Our starting design is a nanobody that sets its three CDR loops against a DUF1236 domain-containing protein from Pseudorhodoplanes. Every structure and outcome here is a computed prediction, untested by experiment.

Target: MILGLPVHAQTTAVSPTGPGLGLTQDHKRTIYREIGSQQPQRVPDGTAMEIGKEIPDSIMLNEMPISVKDQIGLLRDFKSAKLPDEKILIVDPAKRQVVDIVTKDEGTR

Starting binder: QLQLVESGGGLVQAGGSMRLSCAASRNIFILGNGWHRQAPGKQRELVAKIFLGITNYADSVKGRFTISRDNTKNTVYLQMNSLKVEDTAVYYCAADLPSSEDRYWGQGTQVTVSS

Folding the sequences together gives this model.
């Protein structure tokens, strides 16, 4: 693809290959660094935490840290929630829908 | 204001194919798109939706219809194959934006399938 890429500030040319916001590896590291130490929230049994699903009302949404919003402008409209299995949900707050999920492996790689 | 511009509808014979298009008037980030349809005397129903790369279809159209999205043109498509008379309806496209409960709708395009 435009791979002439390595240029014009096109420093992150990783194409998104799955559902979600298309976050780069650097984005995932930033998200996990800034949010990964937050207290995990309890989730009801049988809750499916997948992109596109509405999250239960019992899950509290945290404001996206300013450091994350400054580095990743796309995330200014979204909030986050850390789960017990070390996943970080990125959530559209108006509809309480999961728009992306960052796993520990992705965020620490 | 976001406007959705639909095209592609018309008359087609049963068994035929047709592709609908819905282009957003502004280059903004769209979380999801959908196609809905309403036949005379019937309630509007969801036909297909795409949310950040994830697609879902009504049972009545699975295997025959395909929703897809071109992010570079901010346009969503509905490819309709193996059309049946019961697919006759006005088809509406929809868009959902980040951090908003508002849904934006096109004006609708008529699809008529003749036997």
């Amino acid at each position: 693809m435009i791979l002439g890429l390595p240029v014009h500030a096109q420093t992150t040319a990783v194409s998104p290959t799955g559902p979600g916001l298309g976050l780069t590896q650097d984005h995932k590291r930033t998200i996990y660094r800034e949010i990964g130490s937050q207290q995990p929230q309890r989730v009801p049994d049988g809750t499916a935490m997948e992109i596109g699903k509405e999250i239960p009302d019992s899950i509290m949404l945290n404001e996206m840290p300013i450091s994350v919003k400054d580095q990743i402008g796309l995330l200014r409209d979204f909030k986050s929630a850390k789960l017990p299995d070390e996943k970080i949900l990125i959530v559209d707050p108006a509809k309480r829908q999961v728009v992306d999920i960052v796993t520990k492996d992705e965020g620490t790689r | 204001q976001l406007q959705l511009v639909e095209s592609g509808g018309g008359l087609v014979q049963a068994g035929g194919s047709m592709r609908l298009s819905c282009a957003a008037s502004r280059n903004i980030f769209i979380l999801g798109n959908g196609w809905h349809r309403q036949a005379p005397g019937k309630q509007r129903e969801l036909v297909a939706k795409i949310f950040l790369g994830i697609t879902n279809y009504a049972d009545s159209v699975k295997g025959r219809f395909t929703i897809s999205r071109d992010n570079t043109k901010n346009t969503v498509y509905l490819q309709m194959n193996s059309l049946k008379v019961e697919d006759t309806a006005v088809y509406y496209c929809a868009a959902d934006l980040p951090s908003s409960e508002d849904r934006y709708w096109g004006q609708g395009t008529q699809v008529t399938v003749s036997s």

Numbering runs sequentially along each chain, without an antibody scheme. Binder CDR1 covers a hydrophobic patch around target Leu21, Leu74 and Phe78. CDR2 pairs with the backbone of target Gly20, while CDR3 lies along target Asp77 and the stretch from Asp92 to Lys95. Each step is compared with the reference, the best design so far.

Binder Ser99 touches target Asp77 and makes a backbone hydrogen bond to Asp92, Ser100 makes one to target Lys95, and Glu101 rests on target Ala94. What's the likely effect of S99D+S100G+E101Q? A large predicted loss in binding. No reliable pose emerges, but aspartate beside the target's acids may be repelled, and glycine may loosen the loop.

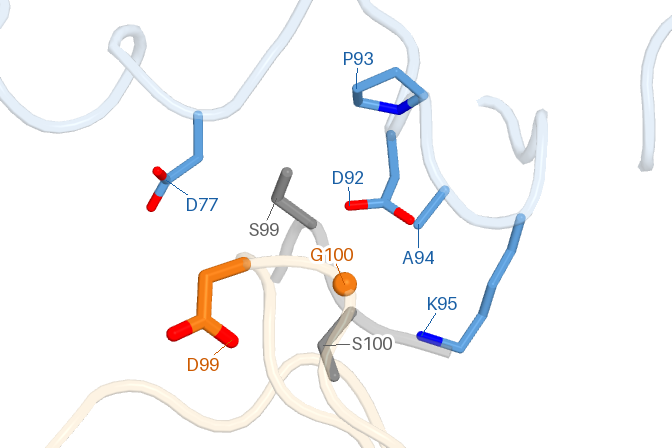
S99D and S100G overlaid on the earlier pose, with old side chains gray, new ones orange, and target residues including Asp77, Asp92 and Lys95 blue. In every panel, a dashed line is a polar contact in that particular model; the text counts only contacts that most of the models share.

Binder Asp96 meets target Lys95, Pro98 lies against target Asp77 and Phe78, and Ser99 shares Asp77. After D96S+P98V+S99G, does the binder hold on more or less avidly? Apparently neither; predicted binding is about the same. The pose moves and contacts thin out, but the valine keeps target Phe78 and the glycine keeps the backbone bond to target Asp92, which may suffice. The reference stays.

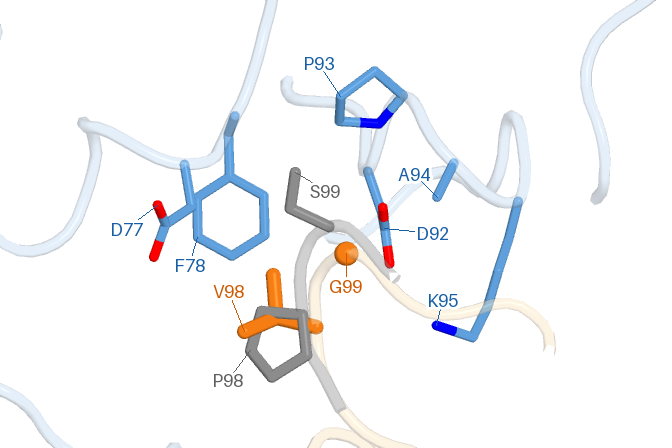
P98V and S99G beside target Asp77, Phe78 and Asp92.

Does S99A, which removes a hydroxyl beside target Asp77 and Asp92, hurt binding? Yes, predicted binding suffers. Alanine keeps serine's contacts, so these don't explain the result, though elsewhere binder Leu52 loses target Leu21 and binder Pro98 loses target Asp77.

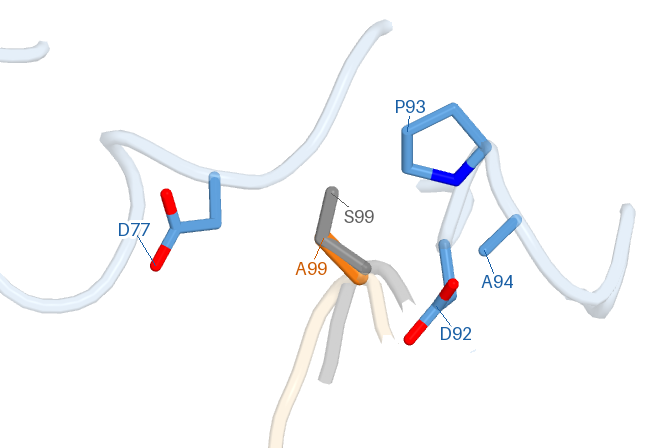
S99A beside target Asp77, Asp92 and Pro93.

Binder Leu52 bonds backbone to backbone with target Gly20 and nestles against Leu21 and Val99. What consequence does L52V have? Modelled binding becomes stronger, and this variant becomes the reference. Valine gives up only target Leu21, while binder Phe51 gains target Val99 and binder Ser99 gains target Pro93. Perhaps the shorter side chain lets the loops settle closer.

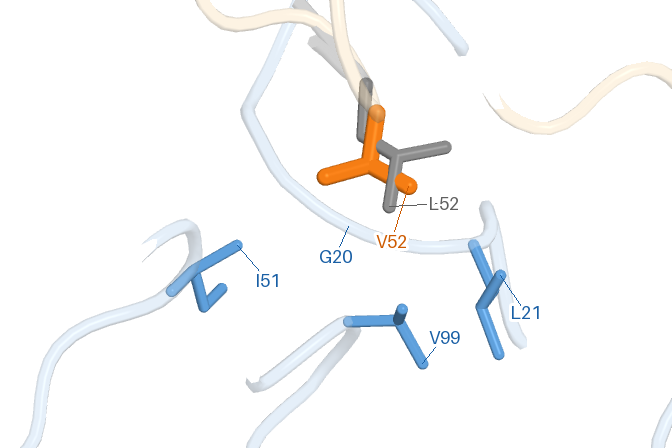
L52V beside target Gly20, Leu21 and Val99.

Binder Phe29 sits on target Leu21 and Leu74, Val52 on target Gly20 and Val99, and Ser99 on target Asp77 and Pro93. How does F29W+V52F+S99H alter recognition? Predicted recognition worsens sharply, leaving no dependable pose. Every swap adds bulk, so crowding is plausible, but none can be singled out.

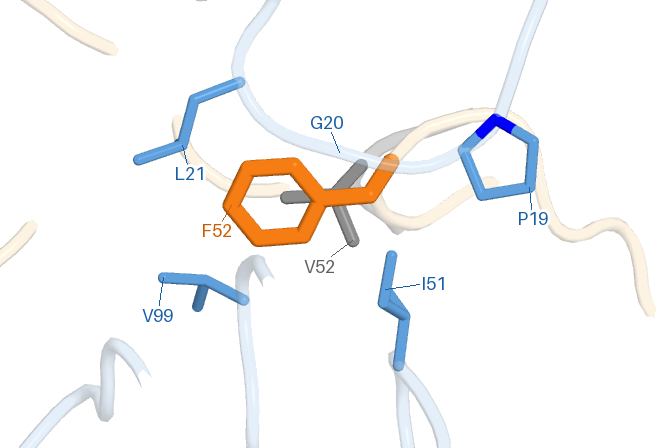
V52F overlaid on the earlier pose near target Gly20, Ile51 and Val99.

Take binder Phe29 and Val52 again, in those same hydrophobic seats, with Glu101 on target Ala94. Would F29L+V52L+E101K bind less well than the reference? Yes, far less well in the prediction. The binder shifts, its Leu29 finds no lasting partner, and its Lys101 only grazes the target, although Leu52 keeps the backbone pairing. Lost aromatic packing may contribute, and the earlier valine swap is undone.

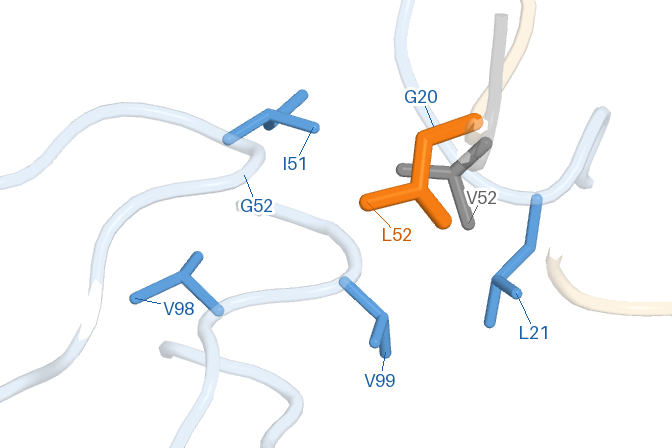
V52L beside target Gly20, Ile51 and Val99.

The ring of binder Phe51 lies across target Gly52, Gln97 and Val99. What should we expect from F51N? A loss in computed binding. Asparagine hydrogen-bonds to target Gln97, but the ring's packing disappears and the pose changes. A polar bond, which must compete with water, probably cannot replace that buried surface.

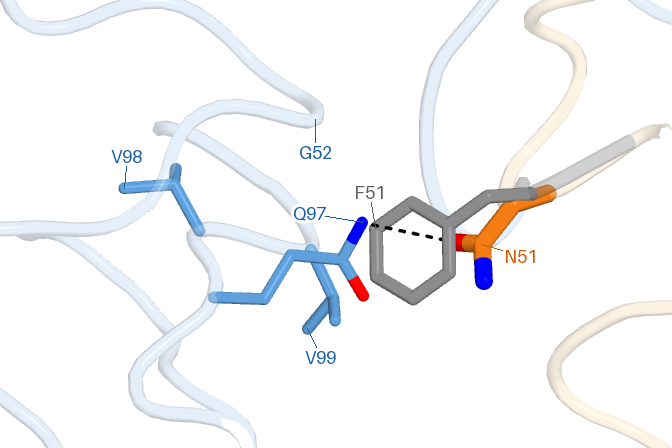
F51N beside target Gly52, Gln97 and Val99.

Binder Leu31 touches target Phe78, Asp92 and Val99, Phe51 also reaches that valine, and Ser100 bonds to target Lys95. After L31F+F51M+S100D, is binding more or less avid? Much less avid, the model suggests. Binder Phe31 misses target Phe78 and Met51 misses target Val99. A salt bridge forms between binder Asp96 and target Lys95, but seemingly cannot offset the poorer packing.

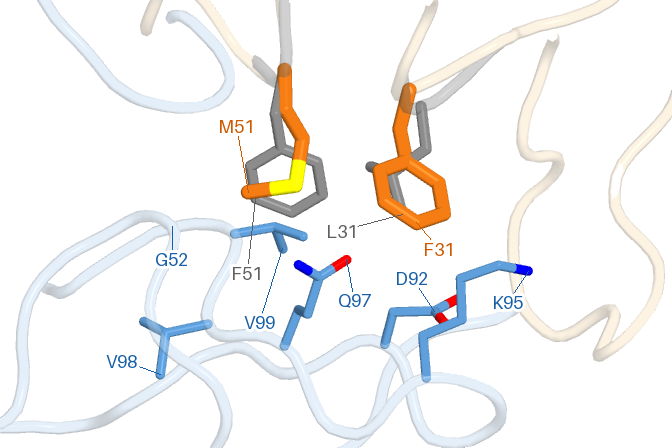
L31F and F51M near target Asp92, Gln97 and Val99, with the old binder overlaid on the new pose.

Binder Asn56, in CDR2, has no consistent contact with the target. Does N56T do any harm? No, it is predicted to be essentially neutral, and the reference stays. Threonine doesn't engage the target either, which probably explains the indifference, though binder Ser99 loses target Pro93.

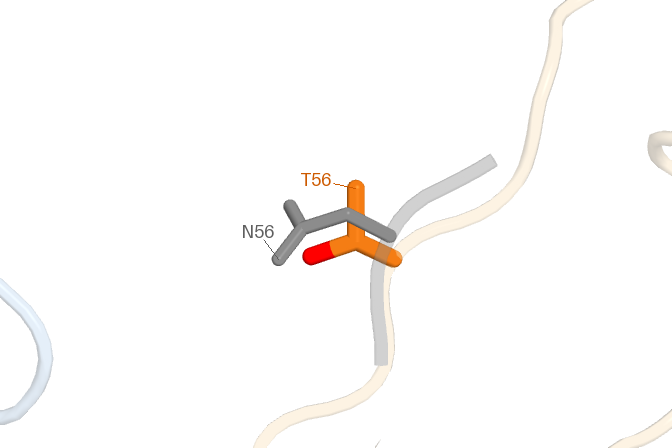
N56T, with no target residue near enough to draw.

Return to binder Phe29 on target Leu21 and Leu74, Leu31 on target Phe78, and Ser100 at target Lys95. What follows from F29Y+L31F+S100T? Computed binding becomes much weaker, and the binder cannot be placed with confidence. The hydrophobic patch may not accommodate an added hydroxyl and a larger neighbour, though the threonine could also matter.

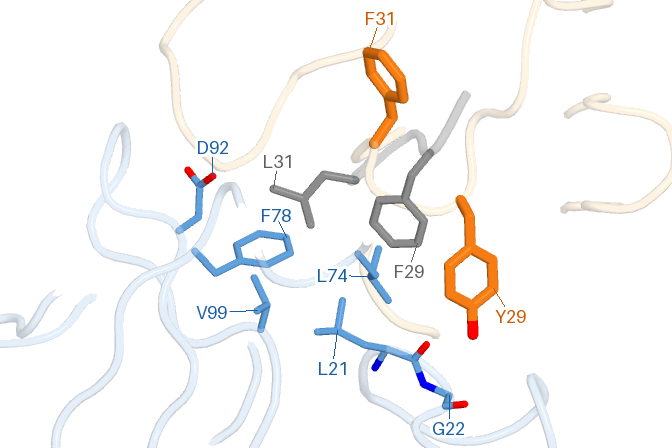
F29Y and L31F overlaid on the earlier pose near target Leu21, Leu74 and Phe78.

Binder Val52 contacts target Gly20 and Val99, Pro98 target Asp77 and Phe78, and Glu101 target Ala94. How does V52F+P98K+E101Y change recognition? It deteriorates greatly in the model, with no trustworthy pose to inspect. Phenylalanine may again be too big, and removing proline may free CDR3 to wander.

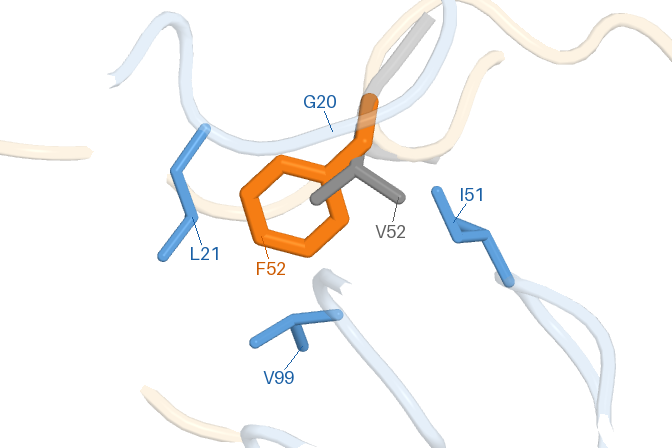
V52F overlaid on the earlier pose near target Gly20, Leu21 and Val99.

Binder Asn33 belongs to CDR1 but has no regular partner on the target. Would N33D bind less well than the reference? No, it is predicted to bind about as well, and it isn't carried forward. The aspartate also stays clear of the target, so its charge presumably matters little.

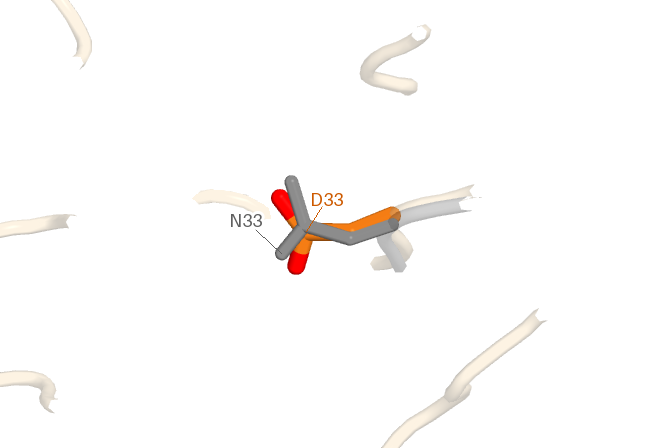
N33D, with no target residue within drawing distance.

Binder Leu31 leans on target Phe78, Asp92 and Val99, Asp96 now just brushes target Lys95, and Glu101 meets target Ala94. What's the likely effect of L31S+D96M+E101D? A steep fall in predicted binding, without a credible pose. One possible cause is that small, polar serine leaves hydrophobic surface uncovered.

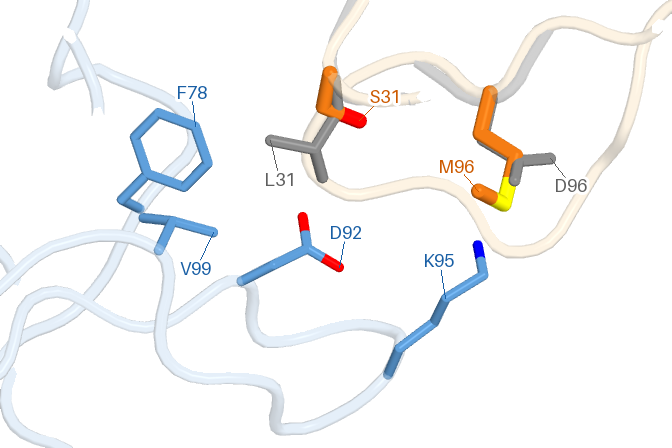
L31S and D96M overlaid on the earlier pose near target Phe78, Asp92 and Lys95.

Binder Phe29 and Leu31 together span target Leu21, Leu74, Phe78, Asp92 and Val99, while binder Ser99 adjoins target Asp77 and Pro93. Does F29L+L31V+S99V tighten or loosen the grip? The predicted grip is far looser. In a shifted pose, binder position 99 keeps its contacts, but the CDR1 pair reaches only target Leu74 and Phe78. Being hydrophobic is apparently not enough without the size to fill the space.

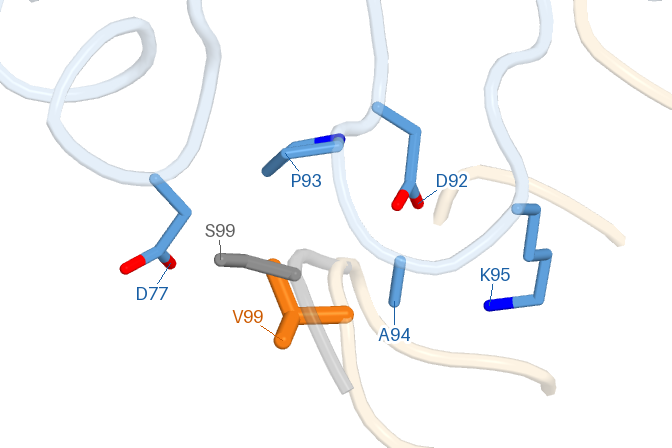
S99V beside target Asp77, Asp92 and Pro93.

Consider binder Leu31 against target Phe78 and Val99, with Ser99 and Ser100 bonded to target Asp92 and Lys95 respectively. Does L31K+S99K+S100M hurt? Yes, modelled binding suffers badly, and no clear pose remains. Despite the target's nearby acids, lysines may be too long here or too costly to bury.

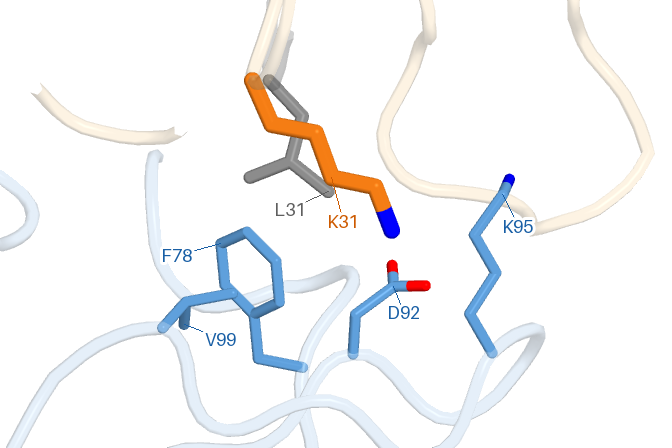
L31K overlaid on the earlier pose near target Phe78, Asp92 and Lys95.

Binder Leu31 and Phe51 both touch target Val99, and binder Ser99 sits by target Asp77 and Asp92. What consequence does L31I+F51L+S99D have? Predicted binding becomes far weaker. The pose moves, binder Ile31 lacks leucine's contact with target Asp92, and Leu51 only skims the surface. The new aspartate lies close to both target acids, so repulsion probably compounds the lost packing.

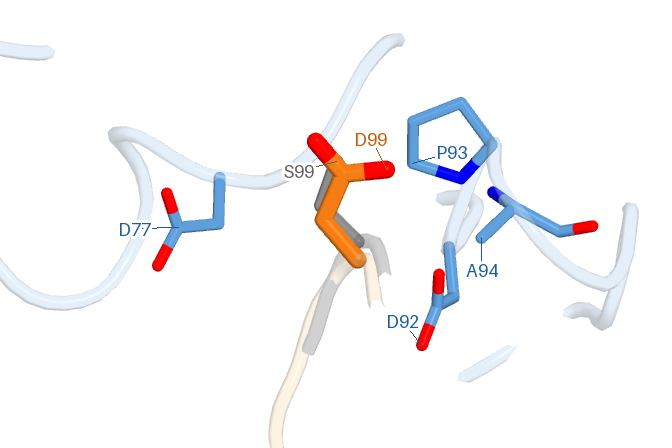
S99D beside target Asp77, Asp92 and Pro93.

Binder Gly32 in CDR1 and Asp102 in CDR3 make no stable target contact, while Glu101 rests on target Ala94. How does G32Q+E101T+D102L alter recognition? Predicted recognition improves, giving a new reference. The new side chains hardly touch the target, so the benefit may be indirect, and no single swap can claim it. Target Lys95 gains packing from binder Leu31 and a salt bridge with binder Asp96, although it loses its bond to binder Ser100 and sits near the positive binder Arg103. Binder Leu31 also lets go of target Val99.

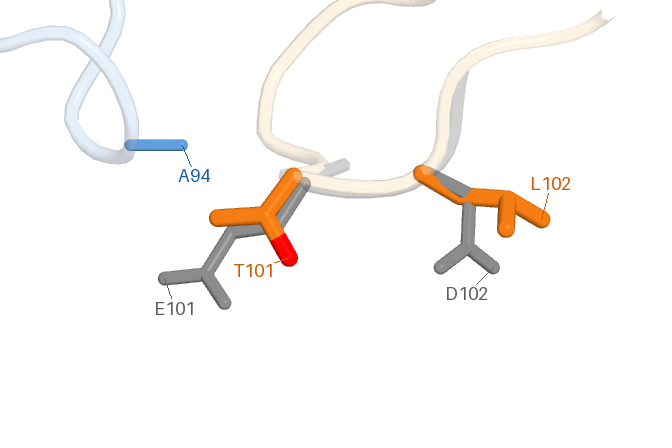
E101T and D102L near target Ala94, with the old binder overlaid on the new pose.

The best design overall carries G32Q+L52V+E101T+D102L. It is predicted to bind far better than the start, with a confidently modelled interface.

Final binder: QLQLVESGGGLVQAGGSMRLSCAASRNIFILQNGWHRQAPGKQRELVAKIFVGITNYADSVKGRFTISRDNTKNTVYLQMNSLKVEDTAVYYCAADLPSSTLRYWGQGTQVTVSS

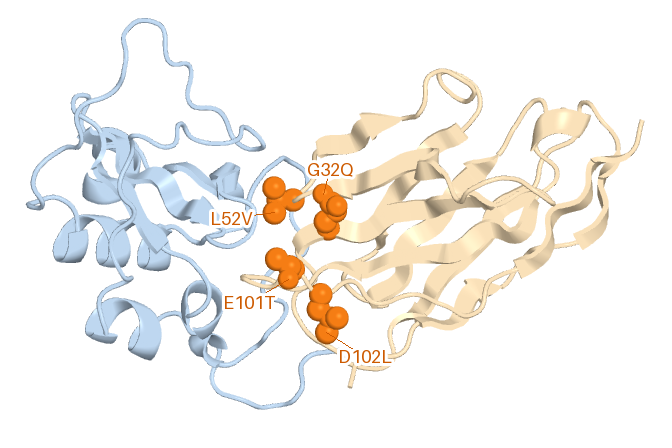
The final complex, with the target pale blue, the binder pale orange, and side chains that differ from the start as orange spheres.

So what does this target want? The predictions favor hydrophobic side chains of well-matched size: binder Phe29 on target Leu21 and Leu74, Leu31 on target Phe78, the Phe51 ring across target Gly52, Gln97 and Val99, and a compact Val52 pairing with target Gly20. Single swaps support the choices at binder positions 51 and 52, whereas the case for 29 and 31 rests on combined swaps. Binder Ile54, on target Pro19 and Ile51, remains untested.

In CDR3, the predictions favor a small, uncharged residue at binder position 99, serine over alanine, with its backbone bond to target Asp92. An acid at binder position 96 can pair with target Lys95, though that bridge does not appear to rescue poor packing. They argue against bulk at binder position 52, a small polar residue at 51, charge at 31 or 99, and trimming the CDR1 side chains that cover the hydrophobic patch.